# Shaping a nanobody against a DNA repair methyltransferase

The target is a methylated-DNA--protein-cysteine methyltransferase from the Terrabacteria group.

Target sequence: MKIGYDIYDSPIGLIHVVVDEIGARKVEIFEEDWIKYKNKHEFILKDVELCKDVILQLDEYFKGKRKNFSIPLSIEGTQFRKKVWEALQDIPYGETRNYLQIAEAIGNPKAVRAVGQANRSNQLPIIIPCHRVIGKSGNLVGFAGNRTPTQKLLLEIEGVNVDK

Starting nanobody: EVQLVESGGGLVQPGRSLTLSCAASGFTVDLFLMTWYRQAPGKQRELVAFIYKEWIKYADSVKGRFTISRDNAKNSIYLQMNSLRPEDTALYYCAAFQVGNGGYPEPQYYWGQGTQVTVSS

Computed backbone of the complex, before any changes:
Amino acid sequence: MKIGYDIYDSPIGLIHVVVDEIGARKVEIFEEDWIKYKNKHEFILKDVELCKDVILQLDEYFKGKRKNFSIPLSIEGTQFRKKVWEALQDIPYGETRNYLQIAEAIGNPKAVRAVGQANRSNQLPIIIPCHRVIGKSGNLVGFAGNRTPTQKLLLEIEGVNVDK
Amino acid sequence: EVQLVESGGGLVQPGRSLTLSCAASGFTVDLFLMTWYRQAPGKQRELVAFIYKEWIKYADSVKGRFTISRDNAKNSIYLQMNSLRPEDTALYYCAAFQVGNGGYPEPQYYWGQGTQVTVSS
């Protein structure tokens, strides 16, 4: 089975991408999480060619030349989590939503807590834009284990002013 | 230990230009995401521009009029502000975002004290 990783040096730090024969499988934007992933998957080697399209699209995103990703996704999860991740992909560049709005979009407005858990379990941050989900009052919540400075920067890159 | 010192603010007439400077110490500017923010009285602080390596971003309100630049030898960044308007009146802040490897140490902003720019006739 074809699988590989590569690294993109970005304004938010080193981004590790894992791509398999289906598509983008993993995006890790925090070194601690990458180390844990790599230790469990030591057989995955660097493969620049396999990852080149994902890396190119990330570079275009951070340079302001790309607002939508066109990358096949190799994701795993429950049907509920996949519905949430699909709804996240529908949030336009430069816009935000709260968890209730996502729960409504998937037809289950009472599942707000479960939506939050699905948002935090996102395998492909940035490509699946979990950073575009914020609190009802505009506060930053739920991104990558409460890593709000990184979420703020991603939103500011997209033209969203975040004062907090 | 990180310090950011802005300078170059002042009172100018509309249509004129100013150059703001931000001198950094305690880190090298080419290793951090360097940002200019501004805050007008009674308004939220807003991003004006940032620079990190080859990545440069401007707020739509200043695009085409302002230019951010970096001088690694002087460990400084600049904001060239052309065609100034009264609505550009604000306290301008230099900020540095530590691009953390894996989020350790936790990413945070470092802020200067600000330099006032007043555009009025």

Residues are numbered sequentially along each chain, without an antibody numbering scheme. The site comprises the target's strand-and-loop segment Y8 to L14, the stretch I29 to E32, a helix bearing D59, F62 and K63, and the largely helical region R147 to D163.

The structures, and the effect of each change on binding, are computed rather than measured. Each variant is made from and compared with the working design, the best sequence so far.

## The contacts around target P11 and P149

Variant 1 combines L33F, K53N and F97E and is predicted to bind much more weakly. In the starting nanobody, L33 and F97 both rest against target L153, while K53 forms a salt bridge with target D9. Losing that charge pair, crowding position 33 or placing a carboxylate on a nonpolar surface could each hurt, but the variant yields no reliable pose and the causes cannot be separated.

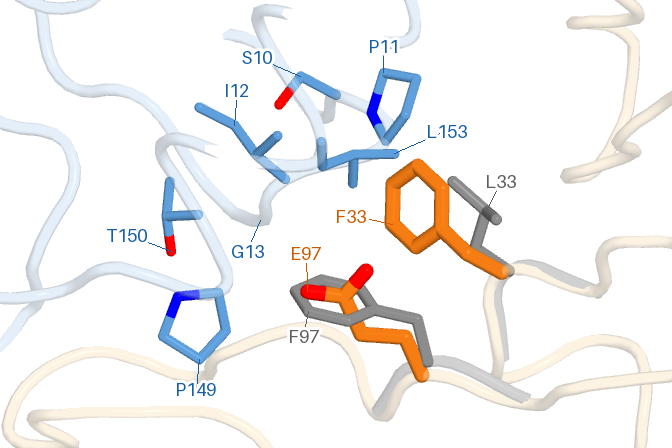
F97E and L33F overlaid on the earlier pose near target P11, P149 and L153, with old side chains gray, new ones orange and target residues blue. These views use one predicted model apiece and draw its polar contacts as dashes; some don't hold up in repeat predictions, and the text doesn't count them.

Variant 2, P107I in CDR3, is expected to hurt greatly. The proline only grazes target P149 and T150, and the isoleucine variant cannot be placed with confidence. Such light contact hardly explains the loss; proline's rigid backbone may help shape the loop.

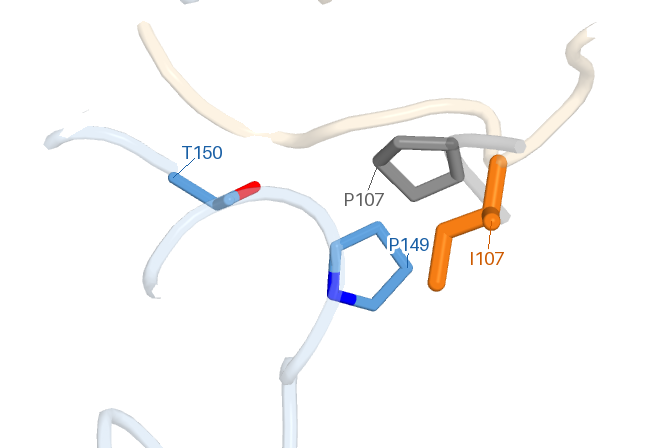
P107I overlaid on the earlier pose, beside target P149 and T150.

Variant 3, G102Y in CDR3, leaves predicted affinity about the same. The glycine brushes target E31 and E32, and the tyrosine merely brushes L14, so the added ring finds little to grip. The starting sequence remains the working design.

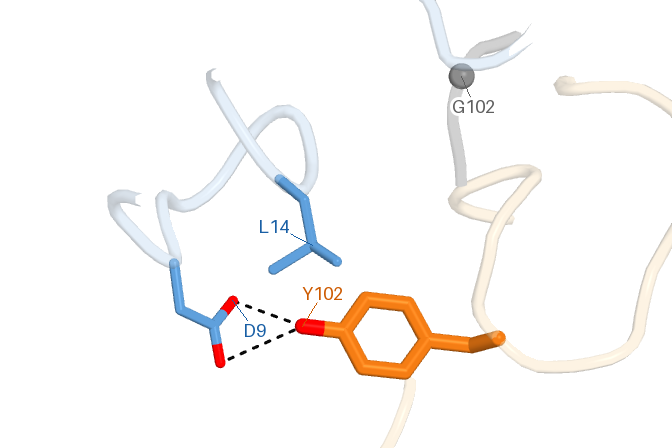
G102Y near target D9 and L14, with the old binder overlaid on the new pose.

With variant 4, V99Q in CDR3, predicted affinity is much higher. Valine offers only nonpolar contact with target P11 and I12. Glutamine lies against I12 and G13 and hydrogen-bonds to the backbone of S10 and P11, while binder F50 and F97 gain packing. The longer, amide-tipped side chain probably anchors the loop to polar groups that valine cannot satisfy. V99Q enters the working design.

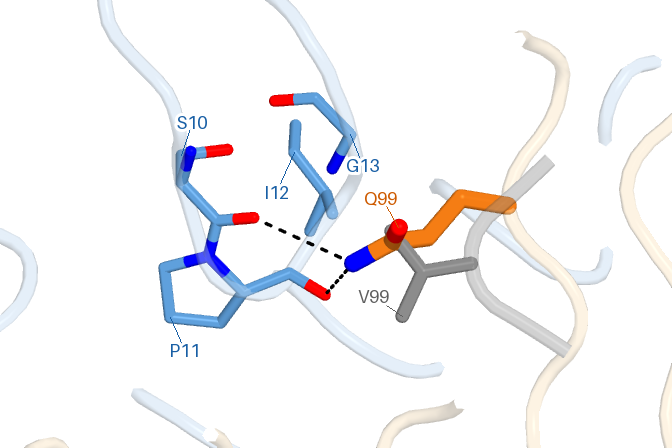
V99Q beside target S10, P11, I12 and G13.

## The surfaces at target D9 and F30

Variant 5 carries Y52R, G102L and P105A, and is predicted to bind more weakly. In CDR2, arginine replaces tyrosine's hydrogen bond to target D9 with a salt bridge. Binder L102 reaches target I35, while A105 gives up most of proline's contact with E32. Binder Q99 also loses its hydrogen bonds to the target backbone, which may outweigh the gains, although no single change can be blamed.

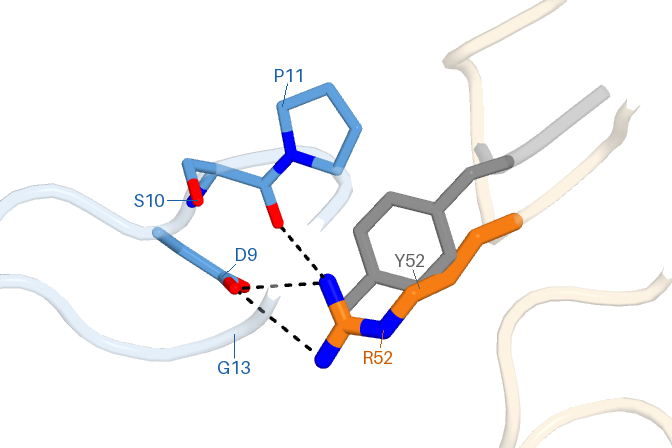
Y52R with target D9, S10, P11 and G13.

Predicted affinity is much lower for variant 6, P107W. In the working design, the proline now nestles against target F30, R147 and P149. Tryptophan keeps only F30, and binder L33, W55 and Q99 each lose contact at target S10 or P11. Together with P107I, this suggests that a larger hydrophobic group cannot replace proline's compact, constrained shape.

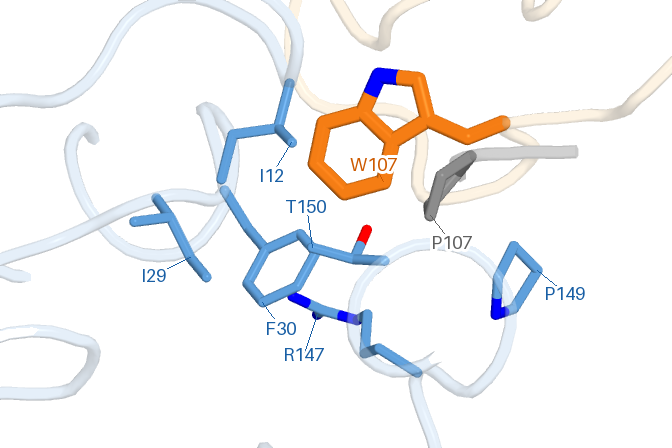
P107W among target F30, R147, P149 and their neighbours.

Variant 7, Y52L, is predicted to bind much more weakly. Tyrosine hydrogen-bonds to target D9 and covers S10 and P11, whereas leucine touches only P11. This partly polar surface appears to suit a broad ring with a hydroxyl. The working design still carries V99Q alone.

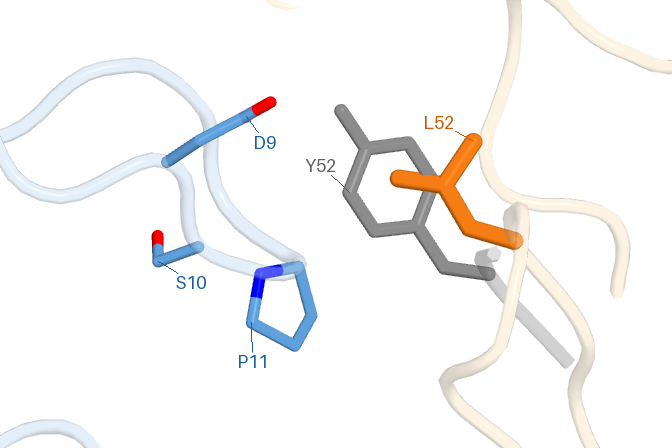
Y52L beside target D9, S10 and P11.

## The charged edge at target E31, E32 and R147

Variant 8, E106D in CDR3, has little predicted effect and is not kept. The shorter acid preserves the salt bridge to target R147 and avoids the like charge of E32. Binder G100, however, loses its backbone hydrogen bond with target E31, so the effects may cancel.

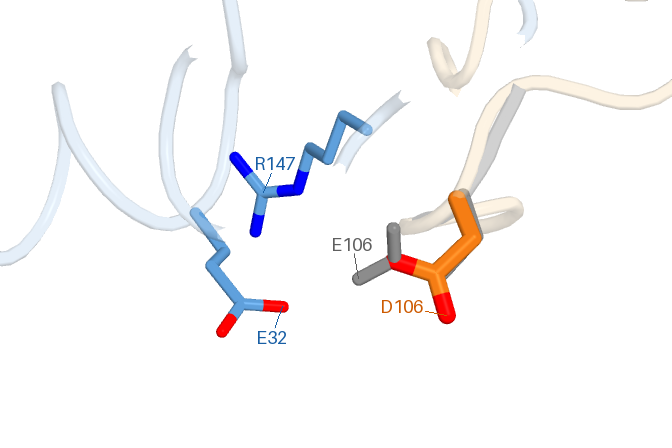
E106D with target E32 and R147.

Variant 9, G103A in CDR3, is expected to hurt. Glycine skims target E31, and alanine makes no lasting contact. Elsewhere, binder Q99 and G100 lose hydrogen bonds to target S10 and E31, respectively. Glycine may permit a loop conformation that an added methyl group disfavors.

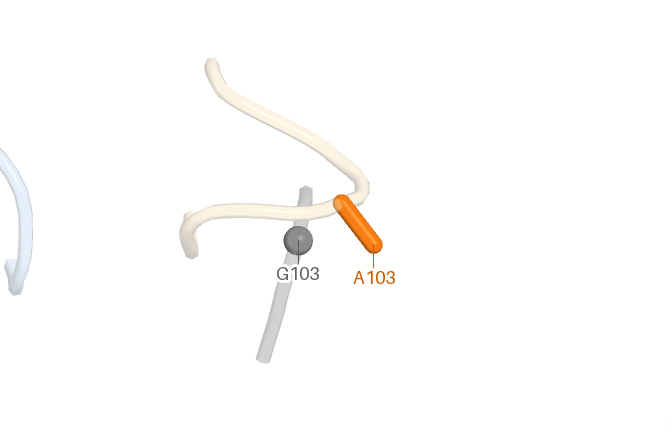
G103A, with no target residue near enough to be drawn.

## The patch at target Y8 and F62

For variant 10, which joins W55H, K57N and G100T, predicted affinity is lower. In CDR2, histidine trades tryptophan's packing against target Y8 and S10 for hydrogen bonds to Y8 and D59. Asparagine loses lysine's hydrogen bond to the backbone of target I157, and threonine loses glycine's backbone pairing with E31. The new bonds seem insufficient compensation, but the individual effects are unresolved.

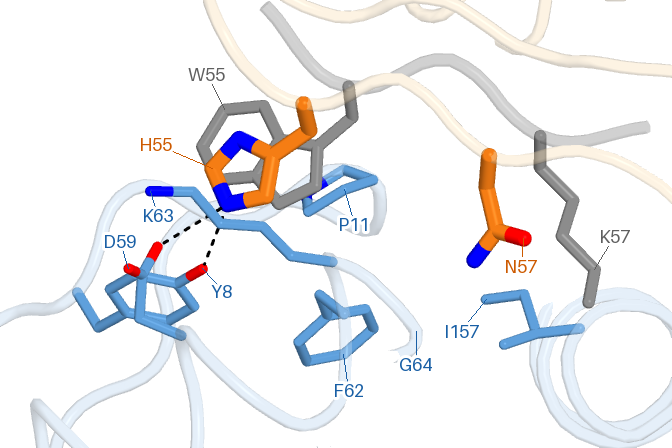
W55H and K57N near target Y8, D59, F62, K63 and I157.

Variant 11, W55F, is predicted to bind more tightly. Phenylalanine retains contact with target Y8, P11 and F62 and exchanges S10 for K63, while binder Y52 settles against D9. The smaller ring may fit this largely nonpolar patch better, even though binder E54 approaches the like-charged target D59 and G100 loses its bond to E31. W55F joins V99Q in the working design.

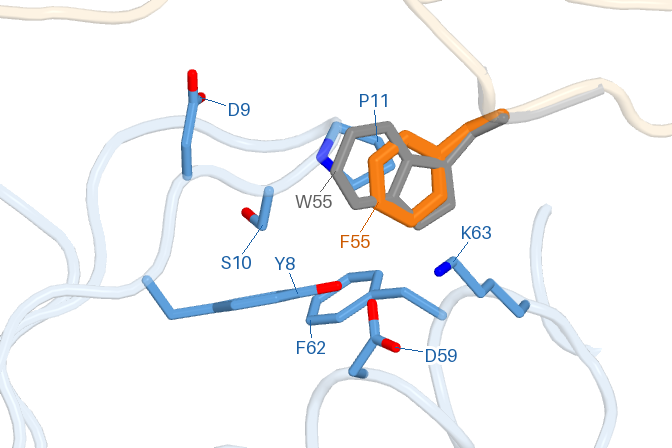
W55F among target Y8, P11, F62 and K63.

## Across the face, from target P11 to I157

Variant 12 introduces L33T, G100S and Y109F, which together are expected to help. In CDR1, threonine gives up leucine's contact with target L153 but hydrogen-bonds to the backbone of P11. Serine meets target F30 and restores the backbone pairing with E31. In CDR3, phenylalanine covers target P149 and K152 as tyrosine does. The added bonds may outweigh one lost between binder Y37 and target K152, though no change is isolated. All three are carried forward.

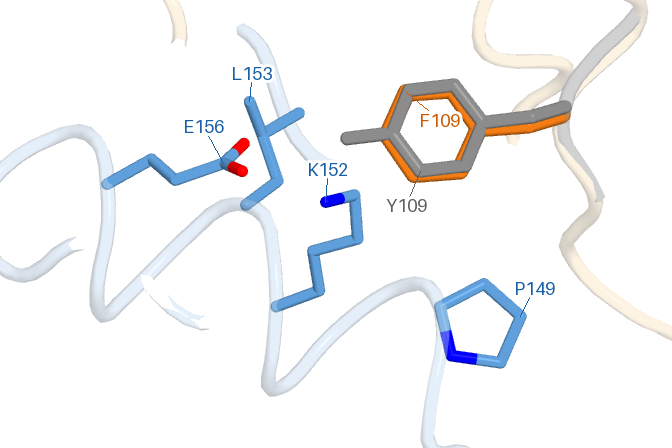
Y109F beside target P149, K152, L153 and E156.

Variant 13, with F50E, K57W and S100Y, has much lower predicted affinity. Binder F50 and K57 previously hold target I157, and S100 holds F30 and E31. The modelled nanobody now sits differently, with E50 and W57 at target Q79 and Y100 at R113 and Q117. A charge on a nonpolar surface, added bulk, or both may spoil the original fit.

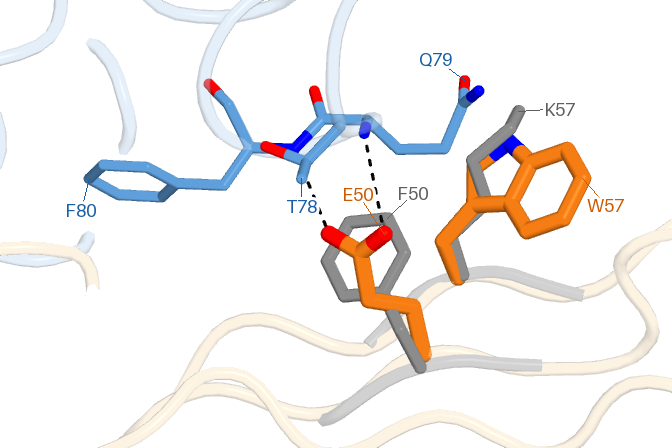
F50E and K57W near target T78, Q79 and F80, with the old binder overlaid on the new pose.

Variant 14, E106N, is predicted to bind about as well and is not adopted. Asparagine only grazes target N146, removing both the attraction to R147 and the repulsion from E32. Read alongside E106D, this suggests that the position contributes little overall.

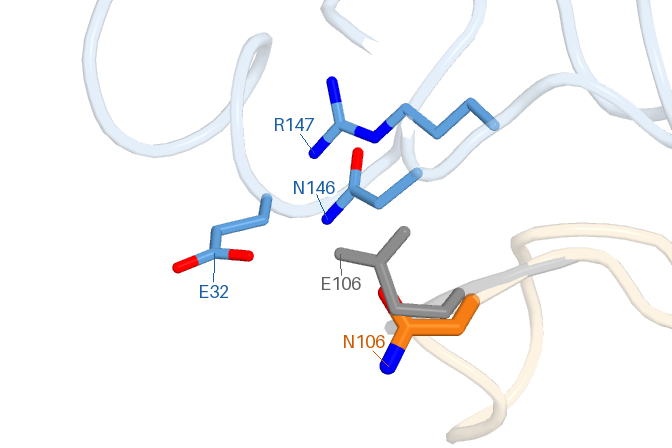
E106N with target E32, N146 and R147.

Variant 15, F55V, is expected to hurt. Valine still touches target P11, F62 and K63 but no longer reaches Y8. That lost aromatic contact probably matters more than the accompanying relief of repulsion between binder E54 and target D59.

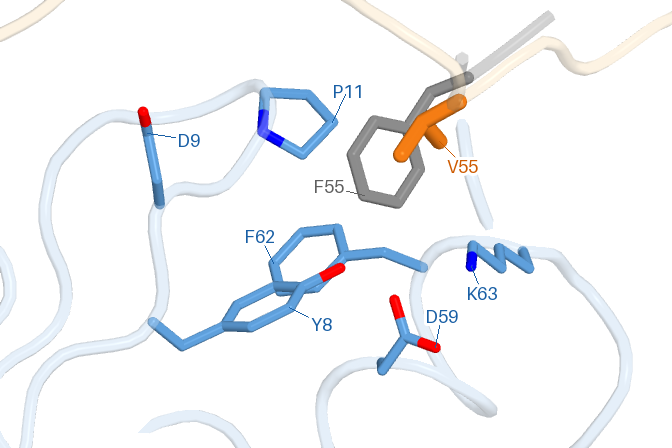
F55V among target Y8, P11, F62 and K63.

## The interface as a whole

The best design is variant 12, which carries L33T, W55F, V99Q, G100S and Y109F. It has a confidently modelled interface and is predicted to bind much more tightly than the start.

Final sequence: EVQLVESGGGLVQPGRSLTLSCAASGFTVDLFTMTWYRQAPGKQRELVAFIYKEFIKYADSVKGRFTISRDNAKNSIYLQMNSLRPEDTALYYCAAFQQSNGGYPEPQFYWGQGTQVTVSS

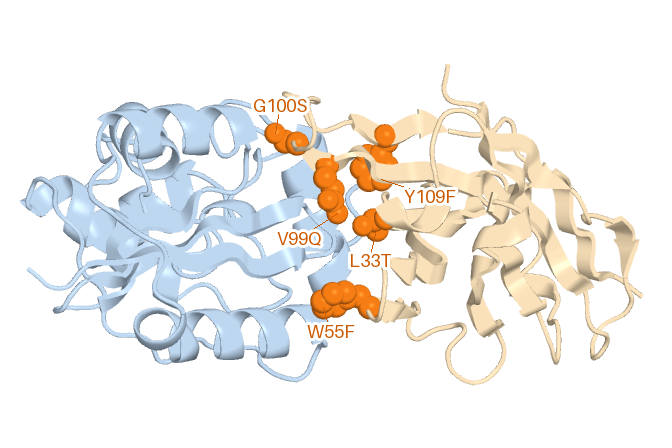
The final complex, with the target pale blue, the binder pale orange and side chains that differ from the start as orange spheres.

The predictions favor a binder that surrounds the target's P11 loop with both packing and hydrogen bonds. The clearest preferences are glutamine at binder position 99 to engage the target backbone, tyrosine at 52 to span D9 to P11, phenylalanine at 55 to reach Y8 and F62, and proline at 107 against F30 and R147. Binder T33, S100 and F109 are favored as a set. Keeping nonpolar F50 and F97 and the lysines at 53 and 57 is supported only by their contacts and by combined changes.

Binder positions 102 and 106 tolerate the single changes tried. The predictions argue against bulky replacements for P107, even a methyl group at G103, and aliphatic side chains in place of the rings at 52 and 55.